The target is the dimerisation/phosphoacceptor domain of a signal transduction histidine kinase: MTSDNQTEQLNKLVHDARAPLNRISMNAELIKLVLENDMPKEKALDALDKIINNCQQCSESLQKITDSQ

Our starting binder is a nanobody, numbered sequentially along its chain: QVQLVESGGGSVQAGGSLRLSCAASGKTEDMFFPGWFRQAPGKEREGVAALILEEGDEYYADSVKGRFTVSLDNAKNTVYLQMNSLKPEDTALYYCAALIRQRGGGGPGLVLDYWGQGTQVTVSA

Here is the predicted structure of the unmutated complex.
């Protein structure tokens, strides 16, 4: 679809969008681990806050992909 | 396939020390939360100590702070728990655990919790 330079740009933008998705999934599993074991609830609340923040970061990264077209 | 194997448990008198090891094999490059849990008879399993690798932070239960230290040797893919000033209350089956991502082709991979079979620590008065 694109030249080699455009392909490299697209790959970087996709990689940047995947980073917050990876953080969301990791923090979701950490919340489950905290809830399934005797651990402070604050660790689950911290992980939930990170999920919320990374949802916004993912939306911003996807917007950059749209803007690059 | 990831396997976690604990070692270093045993019996010790109160005030003594033990060092637990947890060797990880297989694809461990995406490990996020290597740590230690323990379960005494009749009690819920509790978190003892862990590394939060993305942030560079450590977690310790209040009951072990200042006495236990968690660490990671990346070259050996081994997580350690140094236990000093042991008390009878520390008697439990100790488990190594970690959150590990399996790589996917087109998006976030599945993150799973992996557990060892446990190593017994007994602290006598």
């Amino acid at each position: 679809m694109t030249s080699d330079n455009q392909t490299e740009q697209l790959n970087k933008l996709v990689h940047d969008a995947r980073a917050p998705l990876n953080r969301i999934s990791m923090n979701a599993e950490l919340i489950k681990l905290v809830l399934e074991n005797d651990m402070p609830k604050e660790k689950a609340l911290d992980a939930l806050d990170k999920i919320i923040n990374n949802c916004q970061q993912c939306s911003e990264s996807l917007q950059k992909i749209t803007d690059s077209q | 396939q990831v396997q976690l194997v604990e070692s270093g448990g045993g019996s010790v008198q109160a005030g003594g020390s033990l060092r637990l090891s947890c060797a990880a094999s297989g694809k461990t490059e995406d490990m996020f939360f290597p740590g230690w849990f323990r379960q005494a008879p009749g009690k819920e399993r509790e978190g003892v100590a862990a590394l939060i690798l993305e942030e560079g932070d450590e977690y310790y239960a209040d009951s072990v702070k200042g006495r236990f230290t968690v660490s990671l040797d990346n070259a050996k893919n081994t997580v350690y728990l140094q236990m000093n000033s042991l008390k009878p209350e520390d008697t439990a089956l100790y488990y190594c655990a970690a959150l590990i991502r399996q790589r996917g082709g087109g998006g976030p991979g599945l993150v799973l919790d992996y557990w060892g079979q446990g190593t017994q620590v007994t602290v006598s008065a």

The site is mostly helical. It offers a hydrophobic strip of Met26, Leu30 and Leu33, bordered by charged residues such as Arg23, Glu29, Lys43 and Lys50, plus a loop from Asn37 to Pro40. The nanobody meets it with all three CDRs and part of its framework. Every structure and outcome here is predicted, and none is measured. We compare each mutant with the template, the best design so far.

We begin in the binder's CDR2 with Tyr59→Gln. The tyrosine lies against the target's Met39, Pro40 and Lys43. The predicted effect on binding is a reduction. Glutamine keeps only Lys43, and framework residues Phe37 and Trp115 lose the target's Leu33, although the binder's Phe33 picks up Met39. A slim polar chain probably covers the loop less well than a ring.

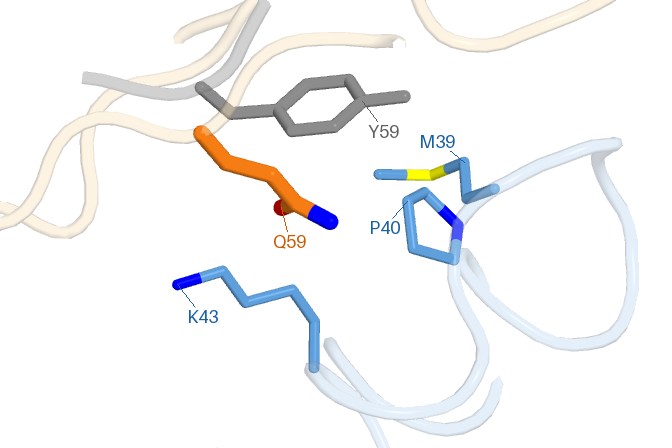
Tyr59→Gln beside target Met39, Pro40 and Lys43, with the old side chain gray, the new one orange and the target's residues blue. These views use one predicted model apiece and draw its polar contacts as dashes; the text follows the consensus of the predictions, so the two can differ.

Also in CDR2, Glu55→Leu replaces a residue that forms a salt bridge with the target's Lys50. Here the computed verdict is unfavorable. Leucine touches the target's Leu30, Asp46 and Lys50, but cannot pair charges, and framework Arg45 loses its backbone hydrogen bond to target Asp38. The added nonpolar contact apparently does not repay those losses.

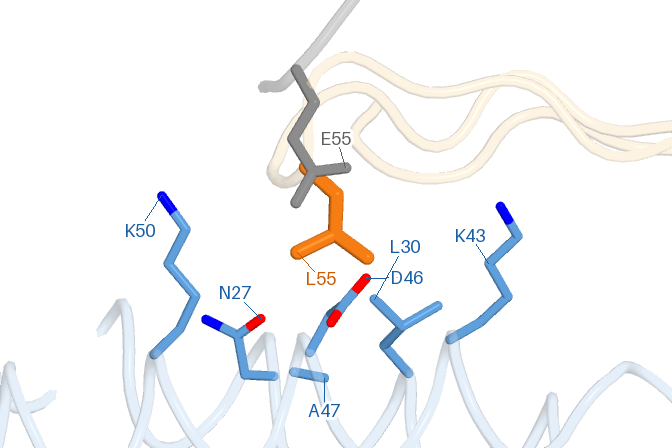
Glu55→Leu near target Leu30, Asp46 and Lys50, with the old binder laid onto the new pose.

In CDR3, Val111→Asn changes a side chain resting on the target's Ser25, Met26 and Glu29. This mutant is expected to bind far more loosely than the template, and it finds no reliable placement. An amide here may give up water without finding hydrogen-bond partners in return.

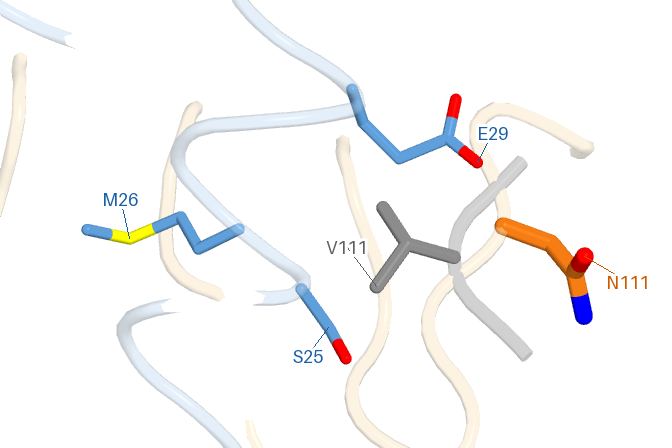
Val111→Asn with target Ser25, Met26 and Glu29.

Now to CDR1 and Phe33→Ser, where the ring sits on the target's Leu30 and Leu33. The swap seems to hurt predicted binding badly. No trustworthy complex emerges, plausibly because serine is too small to cover the two leucines.

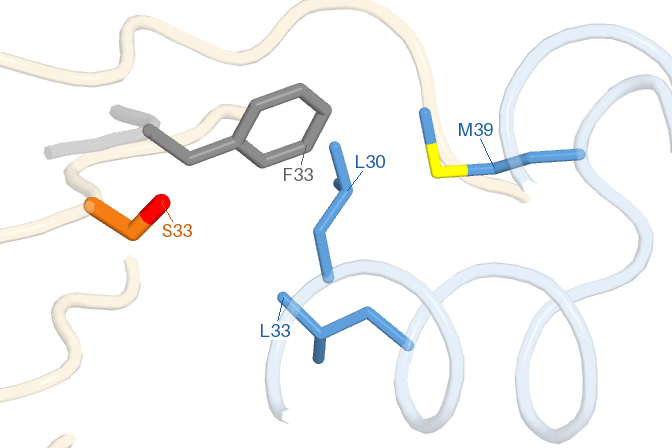
Phe33→Ser with target Leu30, Leu33 and Met39.

Phe33→Tyr adds a hydroxyl to that same ring over the leucines. Placed in this template, it shifts computed binding sharply for the worse. The pose becomes uncertain, so contacts cannot tell us why. Perhaps the hydroxyl fits poorly among its present neighbors.

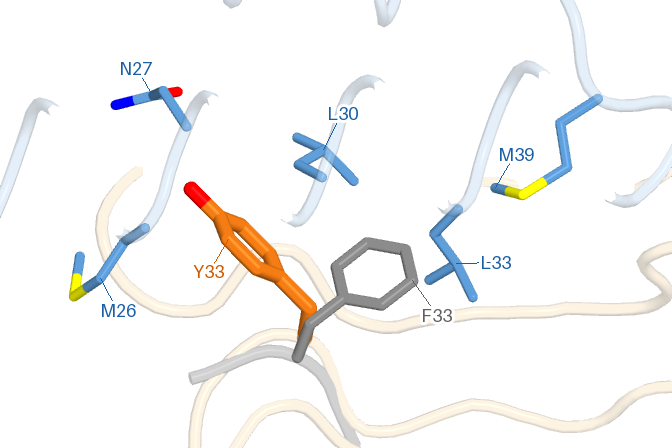
Phe33→Tyr with target Met26, Leu30, Leu33 and Met39.

Phe33→Ile offers those leucines a branched aliphatic side chain. Modelled with the target, this mutant is a much weaker binder, with no settled pose. Hydrophobicity alone appears insufficient, and a ring's reach and flat face may matter.

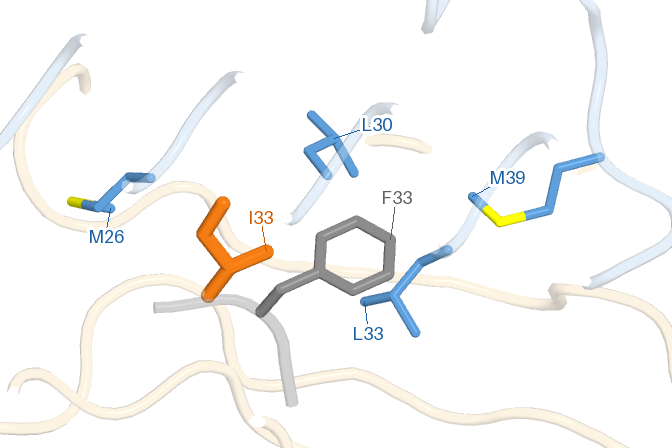
Phe33→Ile with target Met26, Leu30, Leu33 and Met39.

The next mutant combines Phe32→Tyr in CDR1 with Leu99→Thr and Gly107→Asn in CDR3. Phe32 touches the target's Met26, Leu99 touches its Glu29 and Leu30, and Gly107 has no lasting partner. The predicted effect is a large reduction in binding, with no dependable pose. Two hydrophobic contacts become more polar at once, which could explain it, but we cannot single out a swap.

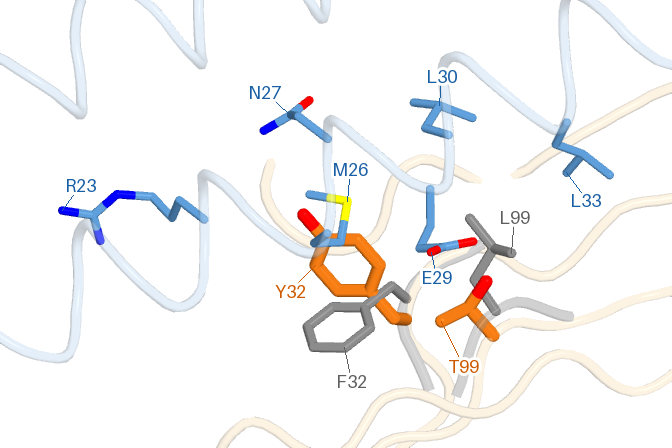
Leu99→Thr and Phe32→Tyr near target Met26, Glu29 and Leu30, with the mutant laid onto the earlier design's pose.

Ile52→Trp puts a large ring at a CDR2 position with no regular target contact. The modelled verdict on binding is unfavorable. Tryptophan reaches the target's Met39 and Lys43, and the binder's Asp57 gains a salt bridge to that lysine. Meanwhile framework Arg45 and Glu46 let go of target Asp38, and Gly47 gains a backbone bond to target Asn37. The bulk may be pushing the framework out of its fit against the loop.

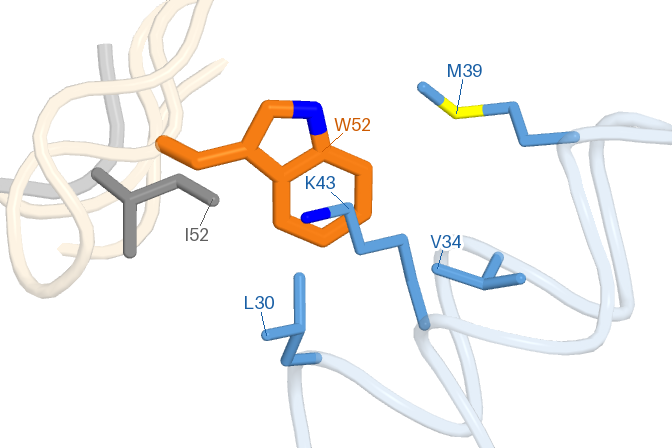
Ile52→Trp with target Leu30, Val34, Met39 and Lys43.

Leu99→Tyr enlarges the CDR3 residue lying against the target's Glu29 and Leu30. We expect far looser binding than the template's, and the mutant cannot be docked convincingly. The space probably suits a compact hydrophobe better than a long, rigid ring.

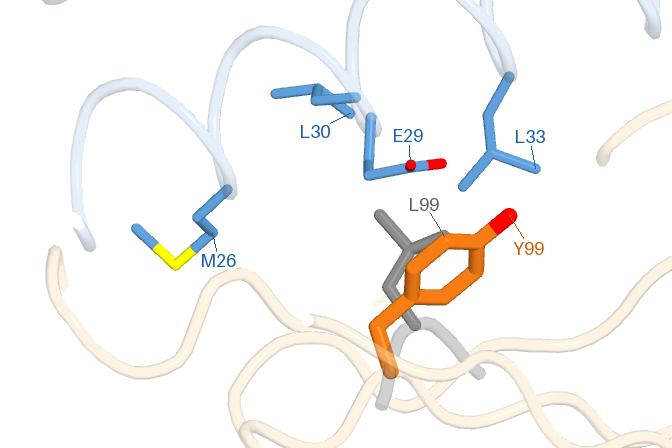
Leu99→Tyr with target Met26, Glu29, Leu30 and Leu33.

Tyr59→Arg brings a positive charge to the binder position covering the target's Met39, Pro40 and Lys43. This seems to damage predicted binding severely, leaving no credible pose. As with glutamine, the ring is gone, and repulsion from Lys43 may add to the cost.

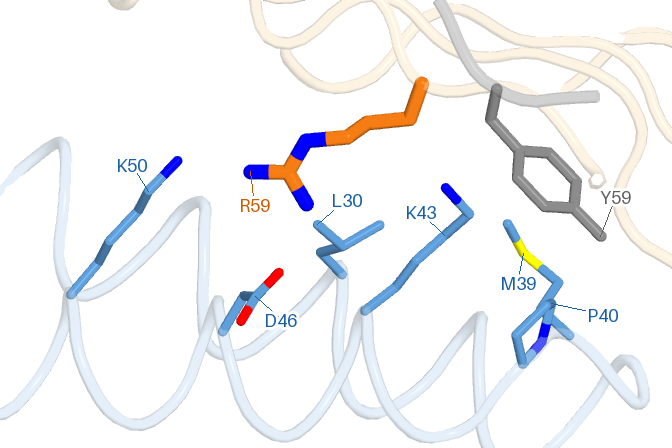
Tyr59→Arg with target Met39, Pro40, Lys43 and Asp46.

Next come Phe33→Asp, Gly106→Asp and Pro108→Thr together. Phe33 covers the target's two leucines, the backbone of CDR3's Gly106 hydrogen-bonds to target Arg18, and Pro108 makes no consistent contact. In the template, these swaps shift computed binding steeply downward, and the placement is unresolved. A carboxylate facing leucines is a likely culprit, though the other swaps may contribute.

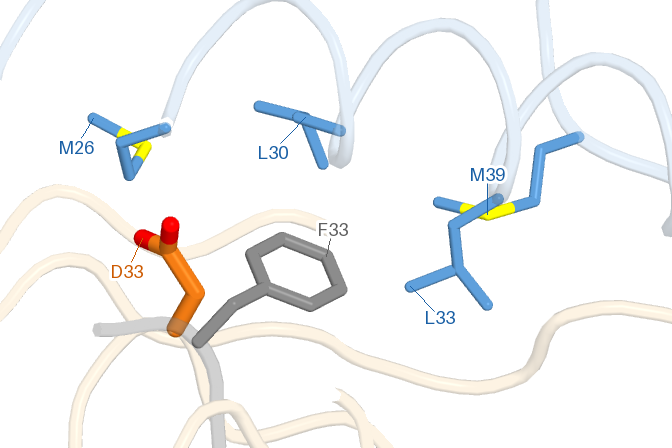
Phe33→Asp near target Leu30 and Leu33, with the mutant laid onto the earlier design's pose.

Phe33→Thr, Tyr59→Leu and Gly106→Ser alter the binder's contacts with the leucines, the Met39 region and Arg18, respectively. The modelled mutant is a weaker binder, again without a reliable pose. Removing two aromatic rings may be responsible, but the effects cannot be separated.

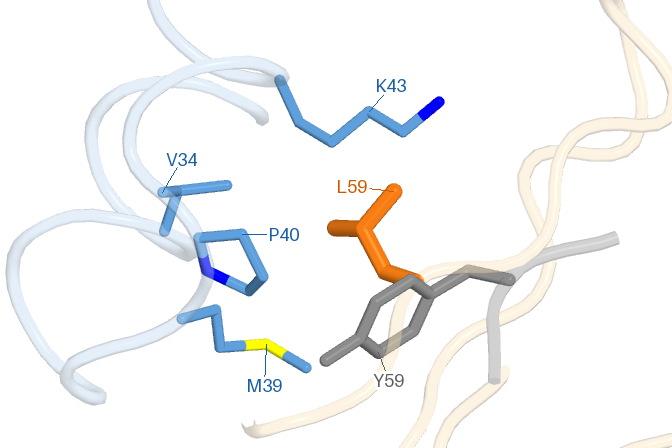
Tyr59→Leu with target Val34, Met39, Pro40 and Lys43.

Glu54→Asp shortens a CDR2 side chain that leans on the target's Arg23. The predicted effect on binding is an improvement. Aspartate touches the same arginine, so the contacts do not explain the gain. A shorter acid might simply cost less to hold still. This mutant becomes the template.

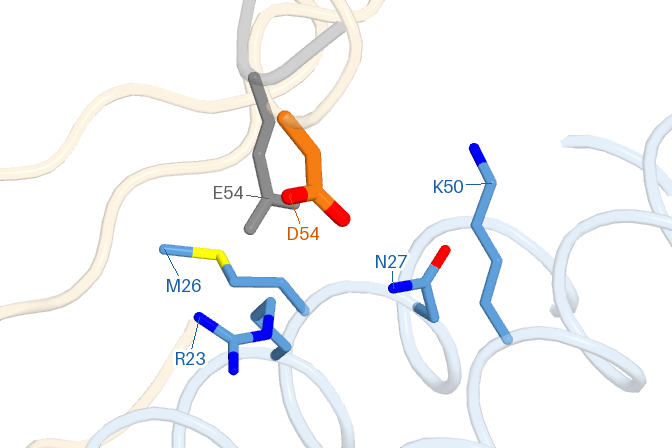
Glu54→Asp with target Arg23, Met26, Asn27 and Lys50.

In CDR3, Arg101→Leu replaces a residue that now touches the target's Asn22 and Met26. The computed verdict is favorable. Leucine keeps both contacts, and may serve them without the cost of confining a flexible, charged chain near the target's Arg18 and Arg23. We carry it forward alongside Asp54.

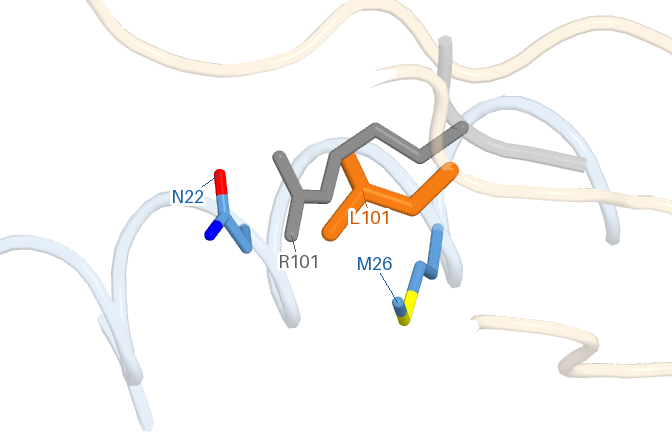
Arg101→Leu with target Asn22 and Met26.

Now take Tyr59→Leu, Leu99→Asp and Pro108→Ser. Tyr59 still covers the target's Met39, Pro40 and Lys43, while Leu99 meets its Glu29, Leu30 and Leu33, and Pro108 now touches its Leu21. Binding is expected to be far looser than the template's, and no convincing complex forms. Aspartate would face both leucines and a like charge, a plausible penalty, although all three swaps disturb contacts.

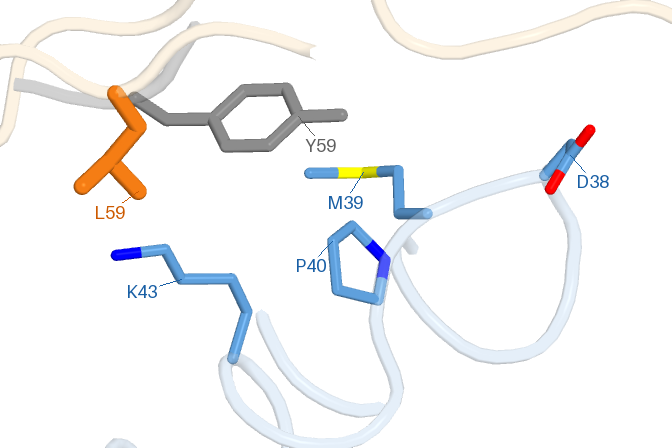
Tyr59→Leu near target Asp38, Met39, Pro40 and Lys43, with the mutant laid onto the earlier design's pose.

Another mutant joins Phe33→Tyr, Ile52→Asn and, in CDR3, Leu112→His. Phe33 sits on the target's Leu30 and Leu33, Ile52 only grazes its Leu30 and Lys50, and Leu112 has no stable contact. The combination seems to help predicted binding, and all three swaps enter the template. Tyr33 keeps both leucines, Asn52 brushes Leu30, and His112 stays unengaged. The binder's Asp54 gains a salt bridge to Arg23 and contact with Met26, while its Glu55 loses the bridge to Lys50, its Leu101 leaves Met26, and its Asp113 comes near the like-charged Glu36.

Remember that tyrosine alone fared very poorly in the starting design. Asn52 might give its hydroxyl room or a more polar neighbor, but the template has changed too, and no mutant isolates the cause.

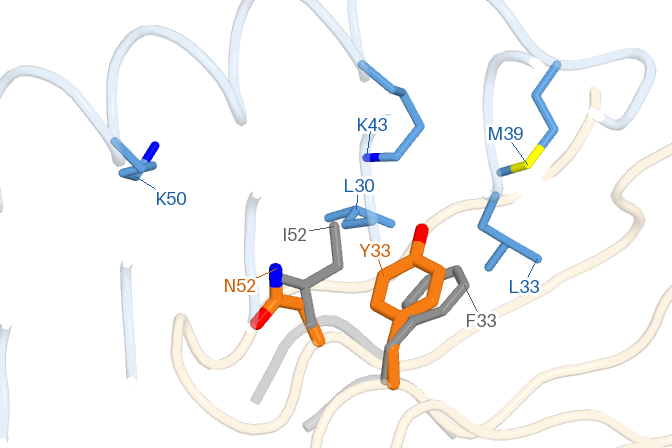
Phe33→Tyr and Ile52→Asn with target Leu30, Leu33, Met39, Lys43 and Lys50.

Then we try the binder swaps Glu29→Asp in CDR1, Glu58→Ile in CDR2 and Arg103→Glu in CDR3. Neither glutamate has a steady partner, and Arg103 only skims the target's Asn22. Placed in the template, they leave computed binding about where it was. None of the new residues holds a target contact, which probably explains the indifference. We keep the template.

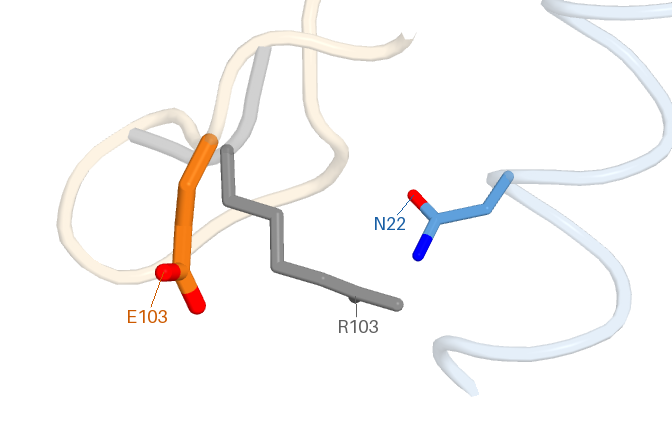
Arg103→Glu with target Asn22.

The best design therefore carries Phe33→Tyr, Ile52→Asn, Glu54→Asp, Arg101→Leu and Leu112→His. It is predicted to bind far better than the start, with a moderately confident interface.

Here is its sequence: QVQLVESGGGSVQAGGSLRLSCAASGKTEDMFYPGWFRQAPGKEREGVAALNLDEGDEYYADSVKGRFTVSLDNAKNTVYLQMNSLKPEDTALYYCAALILQRGGGGPGLVHDYWGQGTQVTVSA

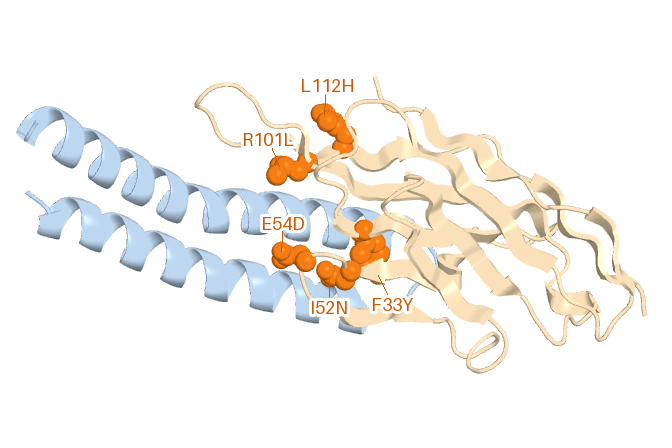
The whole final complex, with the target pale blue, the binder pale orange and side chains that differ from the start as orange spheres.

So what does this target want? The predictions favor hydrophobic cover for its Met26, Leu30 and Leu33. On the binder, that means compact nonpolar residues at 99 and 111, and rings at 32 and 33, although 32 is never changed alone. Position 33 takes phenylalanine, or tyrosine in the final design's surroundings. Tyr59 is preferred over the target's Met39, Pro40 and Lys43. Framework Phe37 and Trp115 add cover for target Leu33, while the Arg45 and Gly47 backbones hold target Asp38.

Around that core, the predictions favor a short acid at binder position 54 facing Arg23, and leucine over arginine at 101 beside Asn22. Glutamate beats leucine at 55, even though its salt bridge does not survive in the final design. They disfavor small or aliphatic residues at 33, loss of the ring at 59, extra bulk at 52 or 99, and an amide at 111. Extra contacts alone do not make for better predicted binding, and a swap that fares poorly by itself may still be accommodated when other positions change.